Substitutions in a minibinder against a DUF5615 protein

The target is a bacterial DUF5615 domain-containing protein.

Target sequence: MSRPRFLSDHDLNEHIVTGVMRLEPSLEWQRVRDVGLSERSDAEVLAYATEHGYLVVSHDVNTMPRAAYDRMRSGEKISGLFMVKQRAPVGPVIASLLLIWSASEAEEWENQVGFLPLD

Starting binder: MKLPGIKFKRSEKEIVKKALDQLVDFVEENGITDPDEIEFIYKAYLKSQRARLKLQIRKLLRQ

Predicted starting complex, target first:
Amino acid sequence: MSRPRFLSDHDLNEHIVTGVMRLEPSLEWQRVRDVGLSERSDAEVLAYATEHGYLVVSHDVNTMPRAAYDRMRSGEKISGLFMVKQRAPVGPVIASLLLIWSASEAEEWENQVGFLPLD
Amino acid sequence: MKLPGIKFKRSEKEIVKKALDQLVDFVEENGITDPDEIEFIYKAYLKSQRARLKLQIRKLLRQ
Repeated sequence: MSRPRFLSDHDLNEHIVTGVMRLEPSLEWQRVRDVGLSERSDAEVLAYATEHGYLVVSHDVNTMPRAAYDRMRSGEKISGLFMVKQRAPVGPVIASLLLIWSASEAEEWENQVGFLPLD
Repeated sequence: MKLPGIKFKRSEKEIVKKALDQLVDFVEENGITDPDEIEFIYKAYLKSQRARLKLQIRKLLRQ
């Protein structure tokens, strides 16, 4: 049983990341640019996230869900994927991530895709 | 069991309708034709439509 840990791609609105970390300083958040993945494919980001136990949070609403689908169809796993539209309201997205962190286990999101904000 | 004075804002029909509207927009925008991929996306939207209340209740019950 483990607390959710998040990995964002470099296109994710930074106000989401900083807002989450400010409101919950013990929450673990990693950015793809900080681990050398800025020029890697969606499939490579998902593979890295699964290897290291991260839930991916991404603005790539048109490409990342297919990459996740393709990975799972081939027999691989994802640790979890949350999609955020570019224009989604930041406050509700932050609230959703904090709720996921506080009220769920990381393992519950294995092979799951969600769209934020949660409704 | 009924909870007096408590009314849910959305019916199950409204939840399904919203998830289907989101799915249609997503499928059209991305040109998805594979029925299994379409179902995968639909389930993601449905879960997202139901998740907030479920997690809020869980948090309250586990305090």

All structures and binding effects here are computed, not measured, and may be mistaken.

The first step applies Arg10Tyr + Glu37Asp + Ser48Asn + Lys59Gln to the starting binder, our template until a variant betters it. Binder Glu37 pairs with target Arg66, Ser48 hydrogen-bonds to the target backbone at Phe115 and Asp119, and the other two make glancing contact. The binder is now predicted to bind far less readily. No reliable pose emerges to explain why, and the template stays.

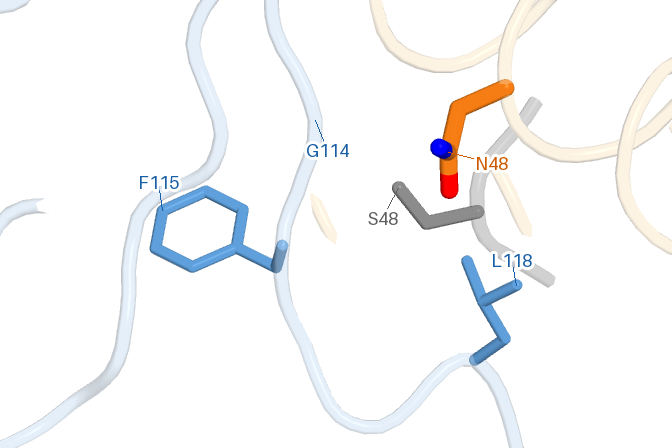
Ser48Asn, with the old side chain gray, the new one orange, and target Gly114, Phe115 and Leu118 blue. These views use one predicted model apiece and draw its polar contacts as dashes; the discussion ignores those that don't recur across predictions.

Consider Glu29Tyr + Asp34Ser + Asp36Ser + Ser48Glu. Besides the backbone-bonding serine, this replaces Asp34, which bonds to target Tyr69 and Arg73, and two marginal contacts. Predicted binding worsens greatly. The binder shifts, its Ser34 has no steady partner, and its Glu48 lies against target Gln112 to Gly114. Lost polar bonds may be responsible.

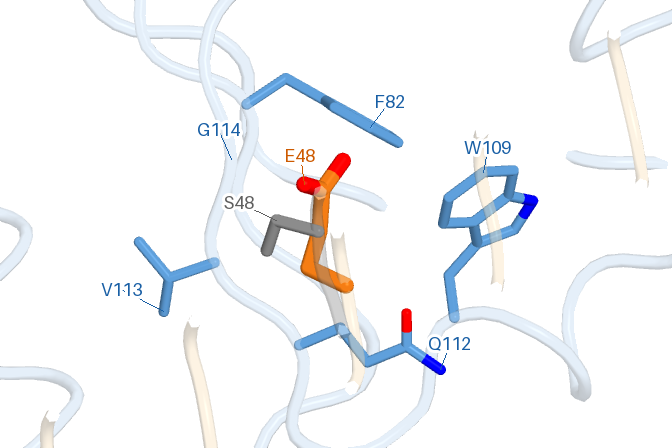
Ser48Glu near target Gln112, Val113 and Gly114, with the old binder laid onto the new pose.

Asp34Val + Ser48Trp again changes the partners of target Arg73 and Phe115. As I read the prediction, this is a large loss for binding. The binder cannot be placed with confidence. Tryptophan may crowd the serine's site, but the aspartate's salt bridge is removed too.

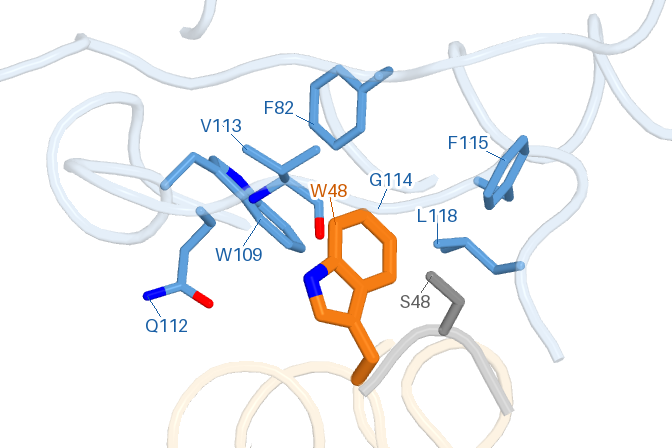
Ser48Trp among target Phe82, Trp109, Phe115 and Leu118.

Next comes Phe26Glu + Ile32Arg + Phe40Tyr + Ile41Thr. Binder Phe26 rests on target Pro65 and Phe115, and Phe40 on target Tyr69, Met72 and Val113; both isoleucines are peripheral. Put simply, the binder is expected to stick less tightly. Its Glu26 pairs with target Lys85, but Tyr40 keeps only target Tyr69, and Arg32 approaches the like-charged target Arg66. New polar bonds probably fail to repay the lost packing.

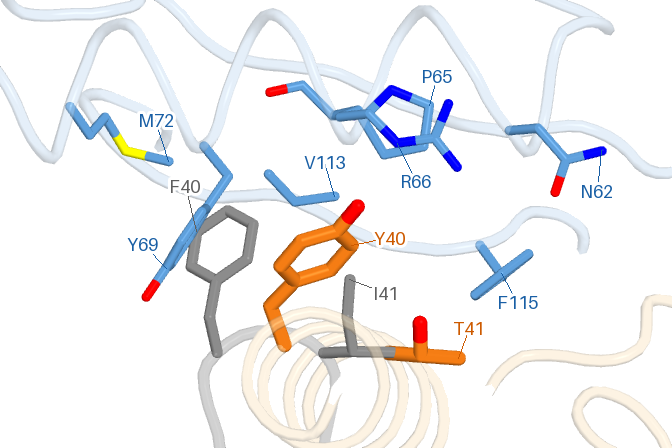
Phe40Tyr + Ile41Thr near target Pro65, Tyr69, Met72 and Phe115.

Asp34Glu + Ser48Ala + Gln49Leu + Arg52Thr lengthens the partner of target Arg73 and replaces three residues touching target Asp119. The modelled binder now binds much less readily. It has no dependable pose, so a cost from removing hydrogen-bonding side chains is only a guess.

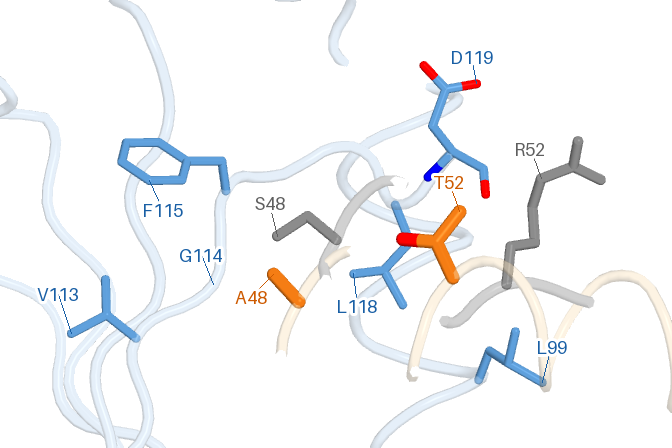
Ser48Ala + Arg52Thr laid onto the earlier pose, near target Phe115, Leu118 and Asp119.

Take Phe26Tyr + Leu55Ile. The phenylalanine touches target Pro65 and Phe115, while the leucine nestles against target Leu99, Ile100 and Ala103. Computed binding worsens. Binder Tyr26 gains a hydrogen bond to the target's Val61 backbone but leaves Phe115, and Ile55 trades target Ile100 for Trp109. Either site may be sensitive to shape even when the chemistry is similar.

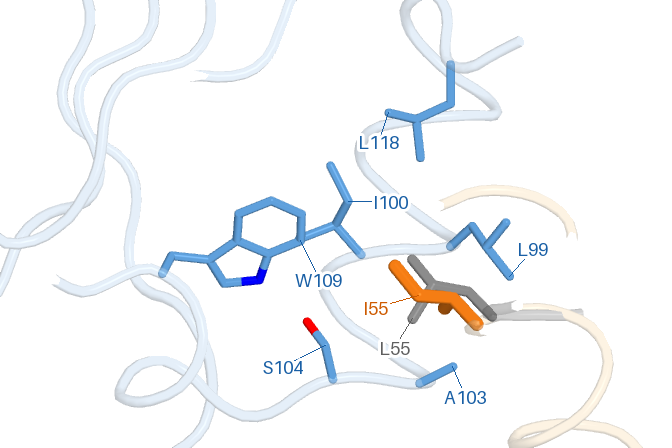
Leu55Ile beside target Leu99, Ile100, Ala103 and Trp109.

Glu29Phe + Tyr45Gln + Arg52His + Leu55Pro replaces residues lying by target Asn62, Phe115, Leu118 and Leu99, respectively. I read this as a heavy predicted loss. The pose moves, binder His52 reaches target Phe82 and Trp109, and Pro55 lacks the contacts with target Ile100 and Ala103. Proline cannot donate a backbone hydrogen bond and may distort the binder's second helix.

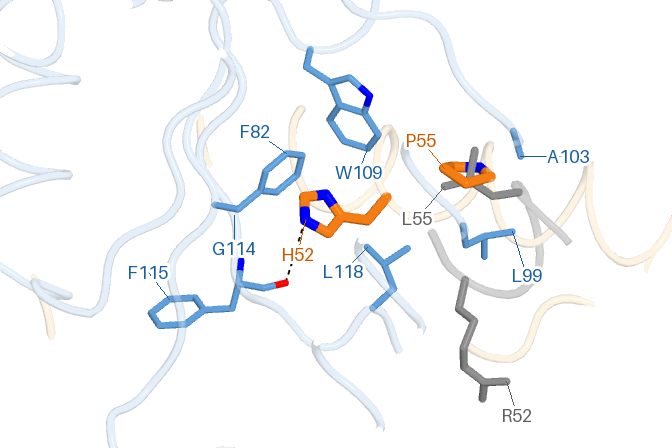
Leu55Pro + Arg52His near target Phe82, Leu99, Trp109 and Leu118.

In Ser48Glu + Lys59Ile, the outgoing serine bonds to the target backbone, and the lysine only grazes the target helix around Ala103. In short, the predicted grip is looser. Binder Ile59 meets target Ala103, while Glu48 touches target Phe115 and Asp119 without the serine's hydrogen bonds. Placing one acid beside another may add to the cost.

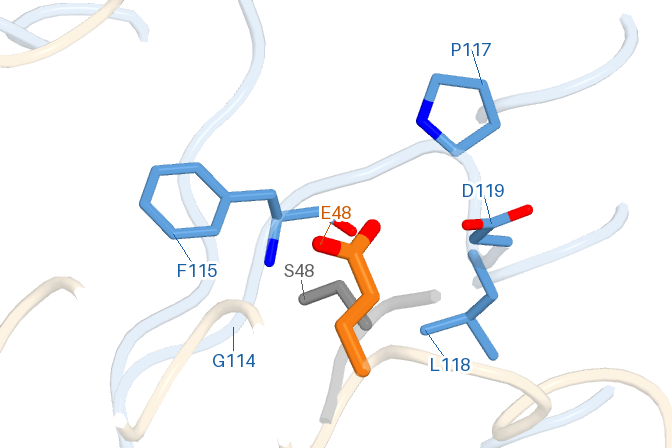
Ser48Glu beside target Phe115, Leu118 and Asp119.

Tyr45Phe + Lys47Tyr + Ser48Phe + Arg52Trp puts new aromatics where the template touches target Trp109, Phe115, Leu118 and Asp119. The binder is now expected to bind far less readily. No trustworthy pose shows the cause, though the combined bulk may be hard to accommodate. The starting binder remains the template.

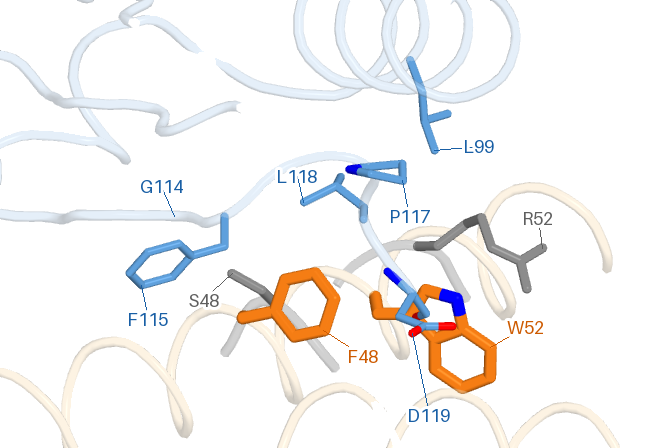
Ser48Phe + Arg52Trp laid onto the earlier pose, near target Phe115, Leu118 and Asp119.

Consider Ala44Ile + Ser48Asn + Arg52Tyr + Leu60Ala. Binder Ala44 touches target Val113 and Phe115, Ser48 bonds to the target backbone, Arg52 lies on target Leu118 and Asp119, and Leu60 has no steady partner. Predicted binding improves, and this becomes the template.

The binder settles into a shifted pose, with Ile44 against target Met72, Gln112 and Val113, and Asn48 along target Gln112 to Gly114. Its Tyr52 packs among target Phe82, Trp109 and Leu118 and hydrogen-bonds to the Phe115 backbone, as the serine used to. Fuller hydrophobic packing probably helps, though no substitution is isolated. Ser48Asn also appears in the first step, so its value may depend on its neighbors.

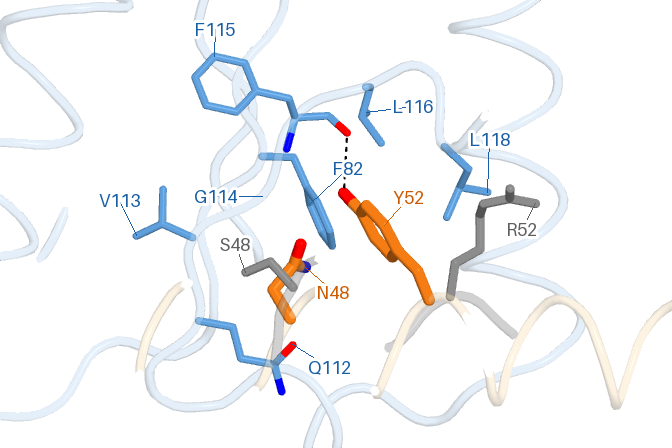
Ser48Asn + Arg52Tyr near target Phe82, Val113, Phe115 and Leu118, with the old binder laid onto the new pose.

The next step is Lys47Asp + Lys59Gln. In the new template, Lys47 bonds to the backbone of target Glu110 and touches target Gln112, while Lys59 rests on target Leu99. The way I see it, this is a predicted gain, and both substitutions carry forward. The Gln112 and Leu99 contacts persist and the backbone bond disappears, so the contacts do not explain the improvement.

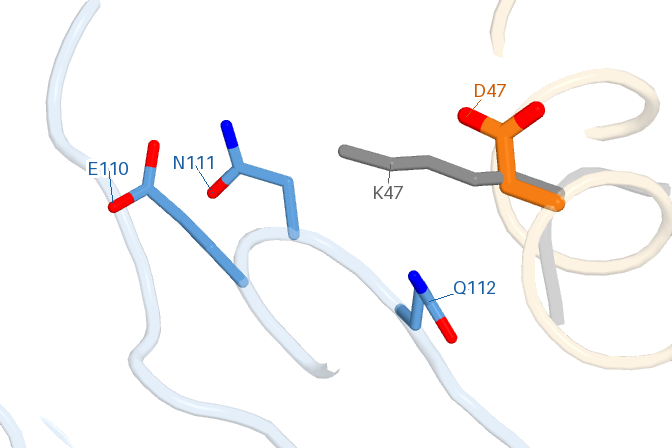
Lys47Asp beside target Glu110, Asn111 and Gln112.

Asp47Lys + Arg50Trp reverses the substitution beside target Gln112 and replaces an arginine with no lasting target contact. Put simply, the modelled binder sticks about as before, and the template stays. Binder Lys47 regains its bond to target Glu110, and Trp50 finds no steady partner. This hints that Lys59Gln matters more in the previous step, although the tryptophan clouds the comparison.

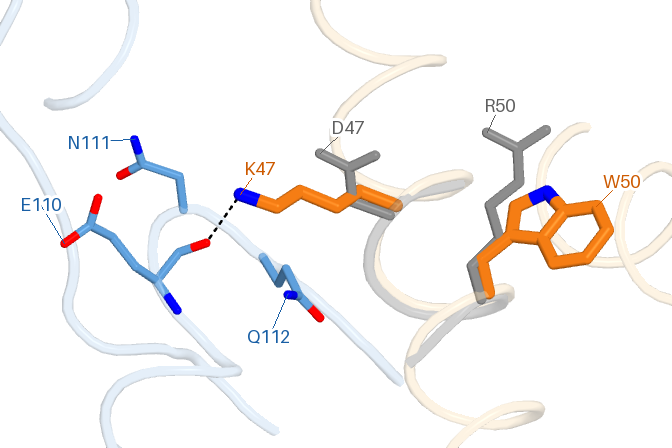
Asp47Lys + Arg50Trp with target Glu110, Asn111 and Gln112.

Ile32Met + Glu37Val + Asn48Tyr + Leu55Trp alters two partners of target Tyr69, the asparagine on the target strand, and the leucine enclosed by target Leu99, Ile100, Ala103, Trp109 and Leu118. The binder is now computed to bind much less readily. Its placement is uncertain. Crowding by the large rings is plausible, as is a cost from losing the salt bridge to target Arg73.

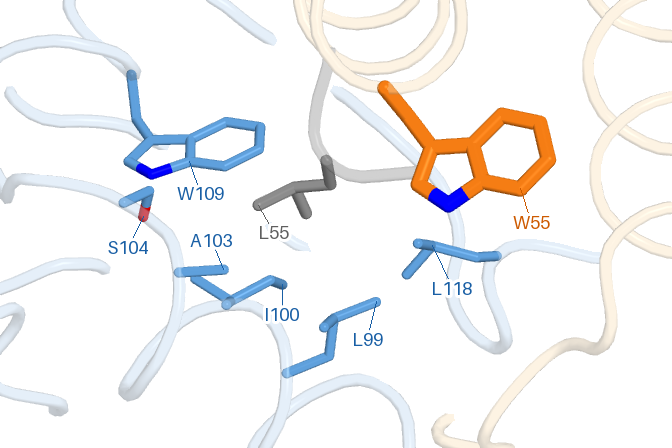
Leu55Trp laid onto the earlier pose, among target Leu99, Ile100, Ala103 and Trp109.

Now take Arg10Asn + Phe26Ile + Asp47Asn + Leu55Thr. Binder Arg10 pairs with target Asp119, Phe26 covers target Pro65, Arg66 and Tyr69, Asp47 touches target Gln112, and Leu55 occupies its hydrophobic patch. Predicted binding worsens sharply. Binder Asn10 disengages, Ile26 retains only target Tyr69, and Thr55 only target Leu99 and Ala103. The smaller side chains probably give up too much contact.

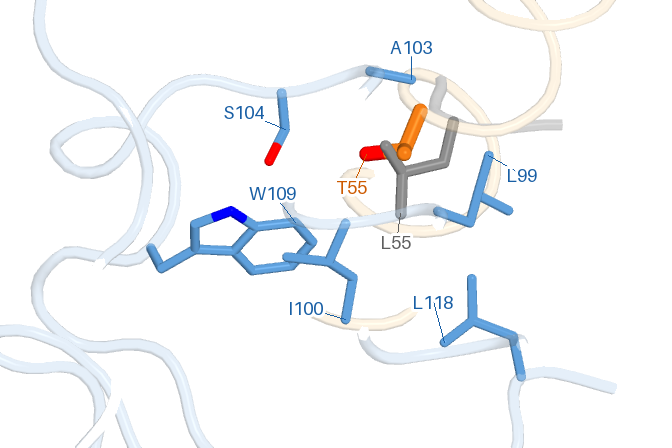
Leu55Thr among target Leu99, Ile100, Ala103, Trp109 and Leu118.

Phe40Trp + Asn48Leu enlarges the ring resting on target Tyr69, Met72 and Arg73 and removes the amide beside target Gln112 to Gly114. I read the prediction as a major loss. Without a credible pose, the contacts cannot tell us which substitution is responsible.

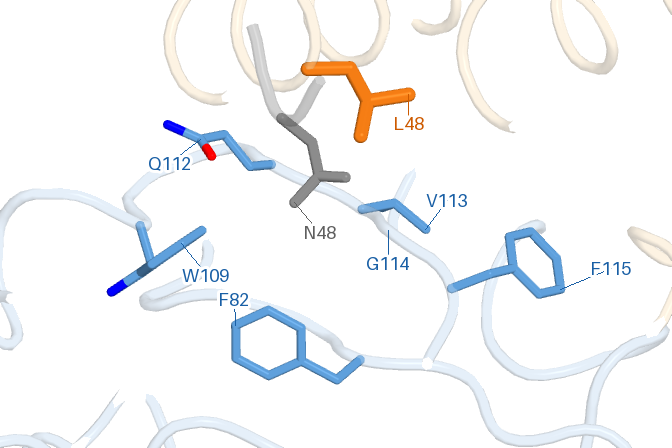
Asn48Leu laid onto the earlier pose, near target Gln112, Val113 and Gly114.

Ile32Trp + Asn48Thr replaces a loop residue touching target Tyr69 and the same strand-facing asparagine. In plain terms, the binder is predicted to stick far less tightly. Yet its Thr48 hydrogen-bonds to target Gln112 and Val113, and Trp32 reaches target Arg66. Binder Phe26 and Asn30 both lose that arginine, so the new contacts may displace more useful ones.

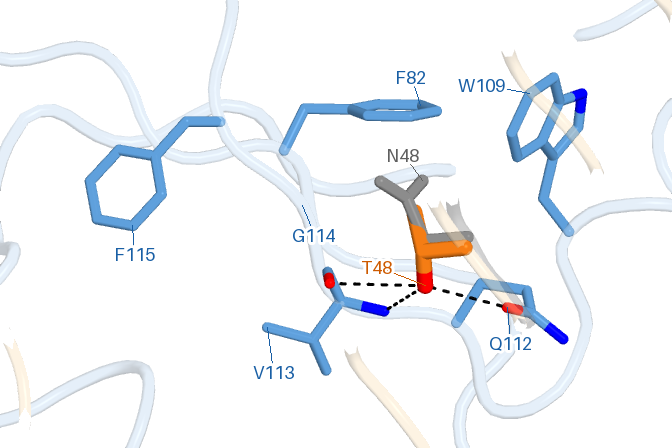
Asn48Thr beside target Gln112, Val113 and Gly114.

Lys18Ile + Glu37Asp changes a lysine that brushes target Asp119 and a glutamate bonded to target Tyr69 and Arg73. The binder is expected to bind about as before, so the template is kept. Its Ile18 makes no steady contact, and Asp37 preserves both bonds, suggesting that either acid can reach these partners.

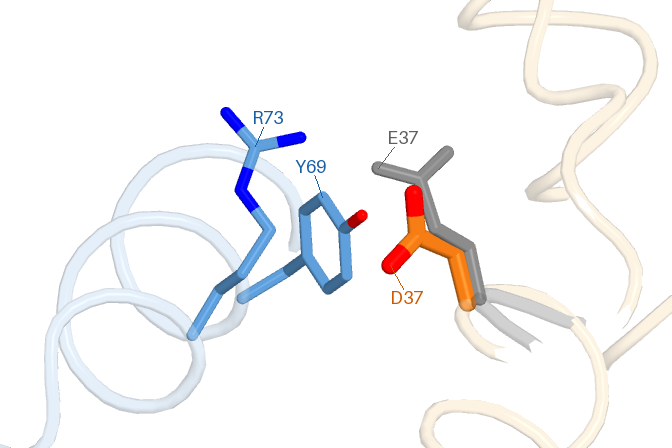
Glu37Asp with target Tyr69 and Arg73.

The best design overall carries Ala44Ile + Lys47Asp + Ser48Asn + Arg52Tyr + Lys59Gln + Leu60Ala. It is predicted to bind far better than the start, with a confidently modelled interface.

Final binder: MKLPGIKFKRSEKEIVKKALDQLVDFVEENGITDPDEIEFIYKIYLDNQRAYLKLQIRQALRQ

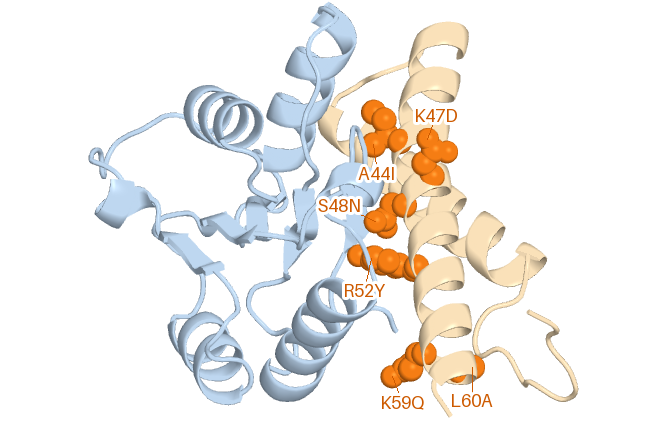
The final complex, with the target pale blue, the binder pale orange, and side chains that differ from the start as orange spheres.

The predictions favor a binder whose second helix presents a fitted hydrophobic face: Phe40 against target Tyr69 and Met72, Ile44 against target Met72 and Val113, and Leu55 in the patch around target Leu99 and Trp109. Binder Tyr52 supplies both a ring for target Phe82 and Trp109 and a hydrogen bond to the target backbone. With these neighbors, the small polar Asn48 suits the target strand, while Phe26 on the binder's first helix covers target Pro65, Arg66 and Tyr69. Around this core, the favored design matches charges, with an acid at binder position 37 for target Arg73 and arginines at 10 and 58 for target Asp119 and Glu108.

Binder positions 18, 47 and 50 appear tolerant. The predictions discourage replacing its Phe26, Phe40 or Leu55, putting aromatic or acidic residues at 48, enlarging Ile32, or introducing proline into the helix. Since every step combines substitutions, these preferences remain inferences about each position.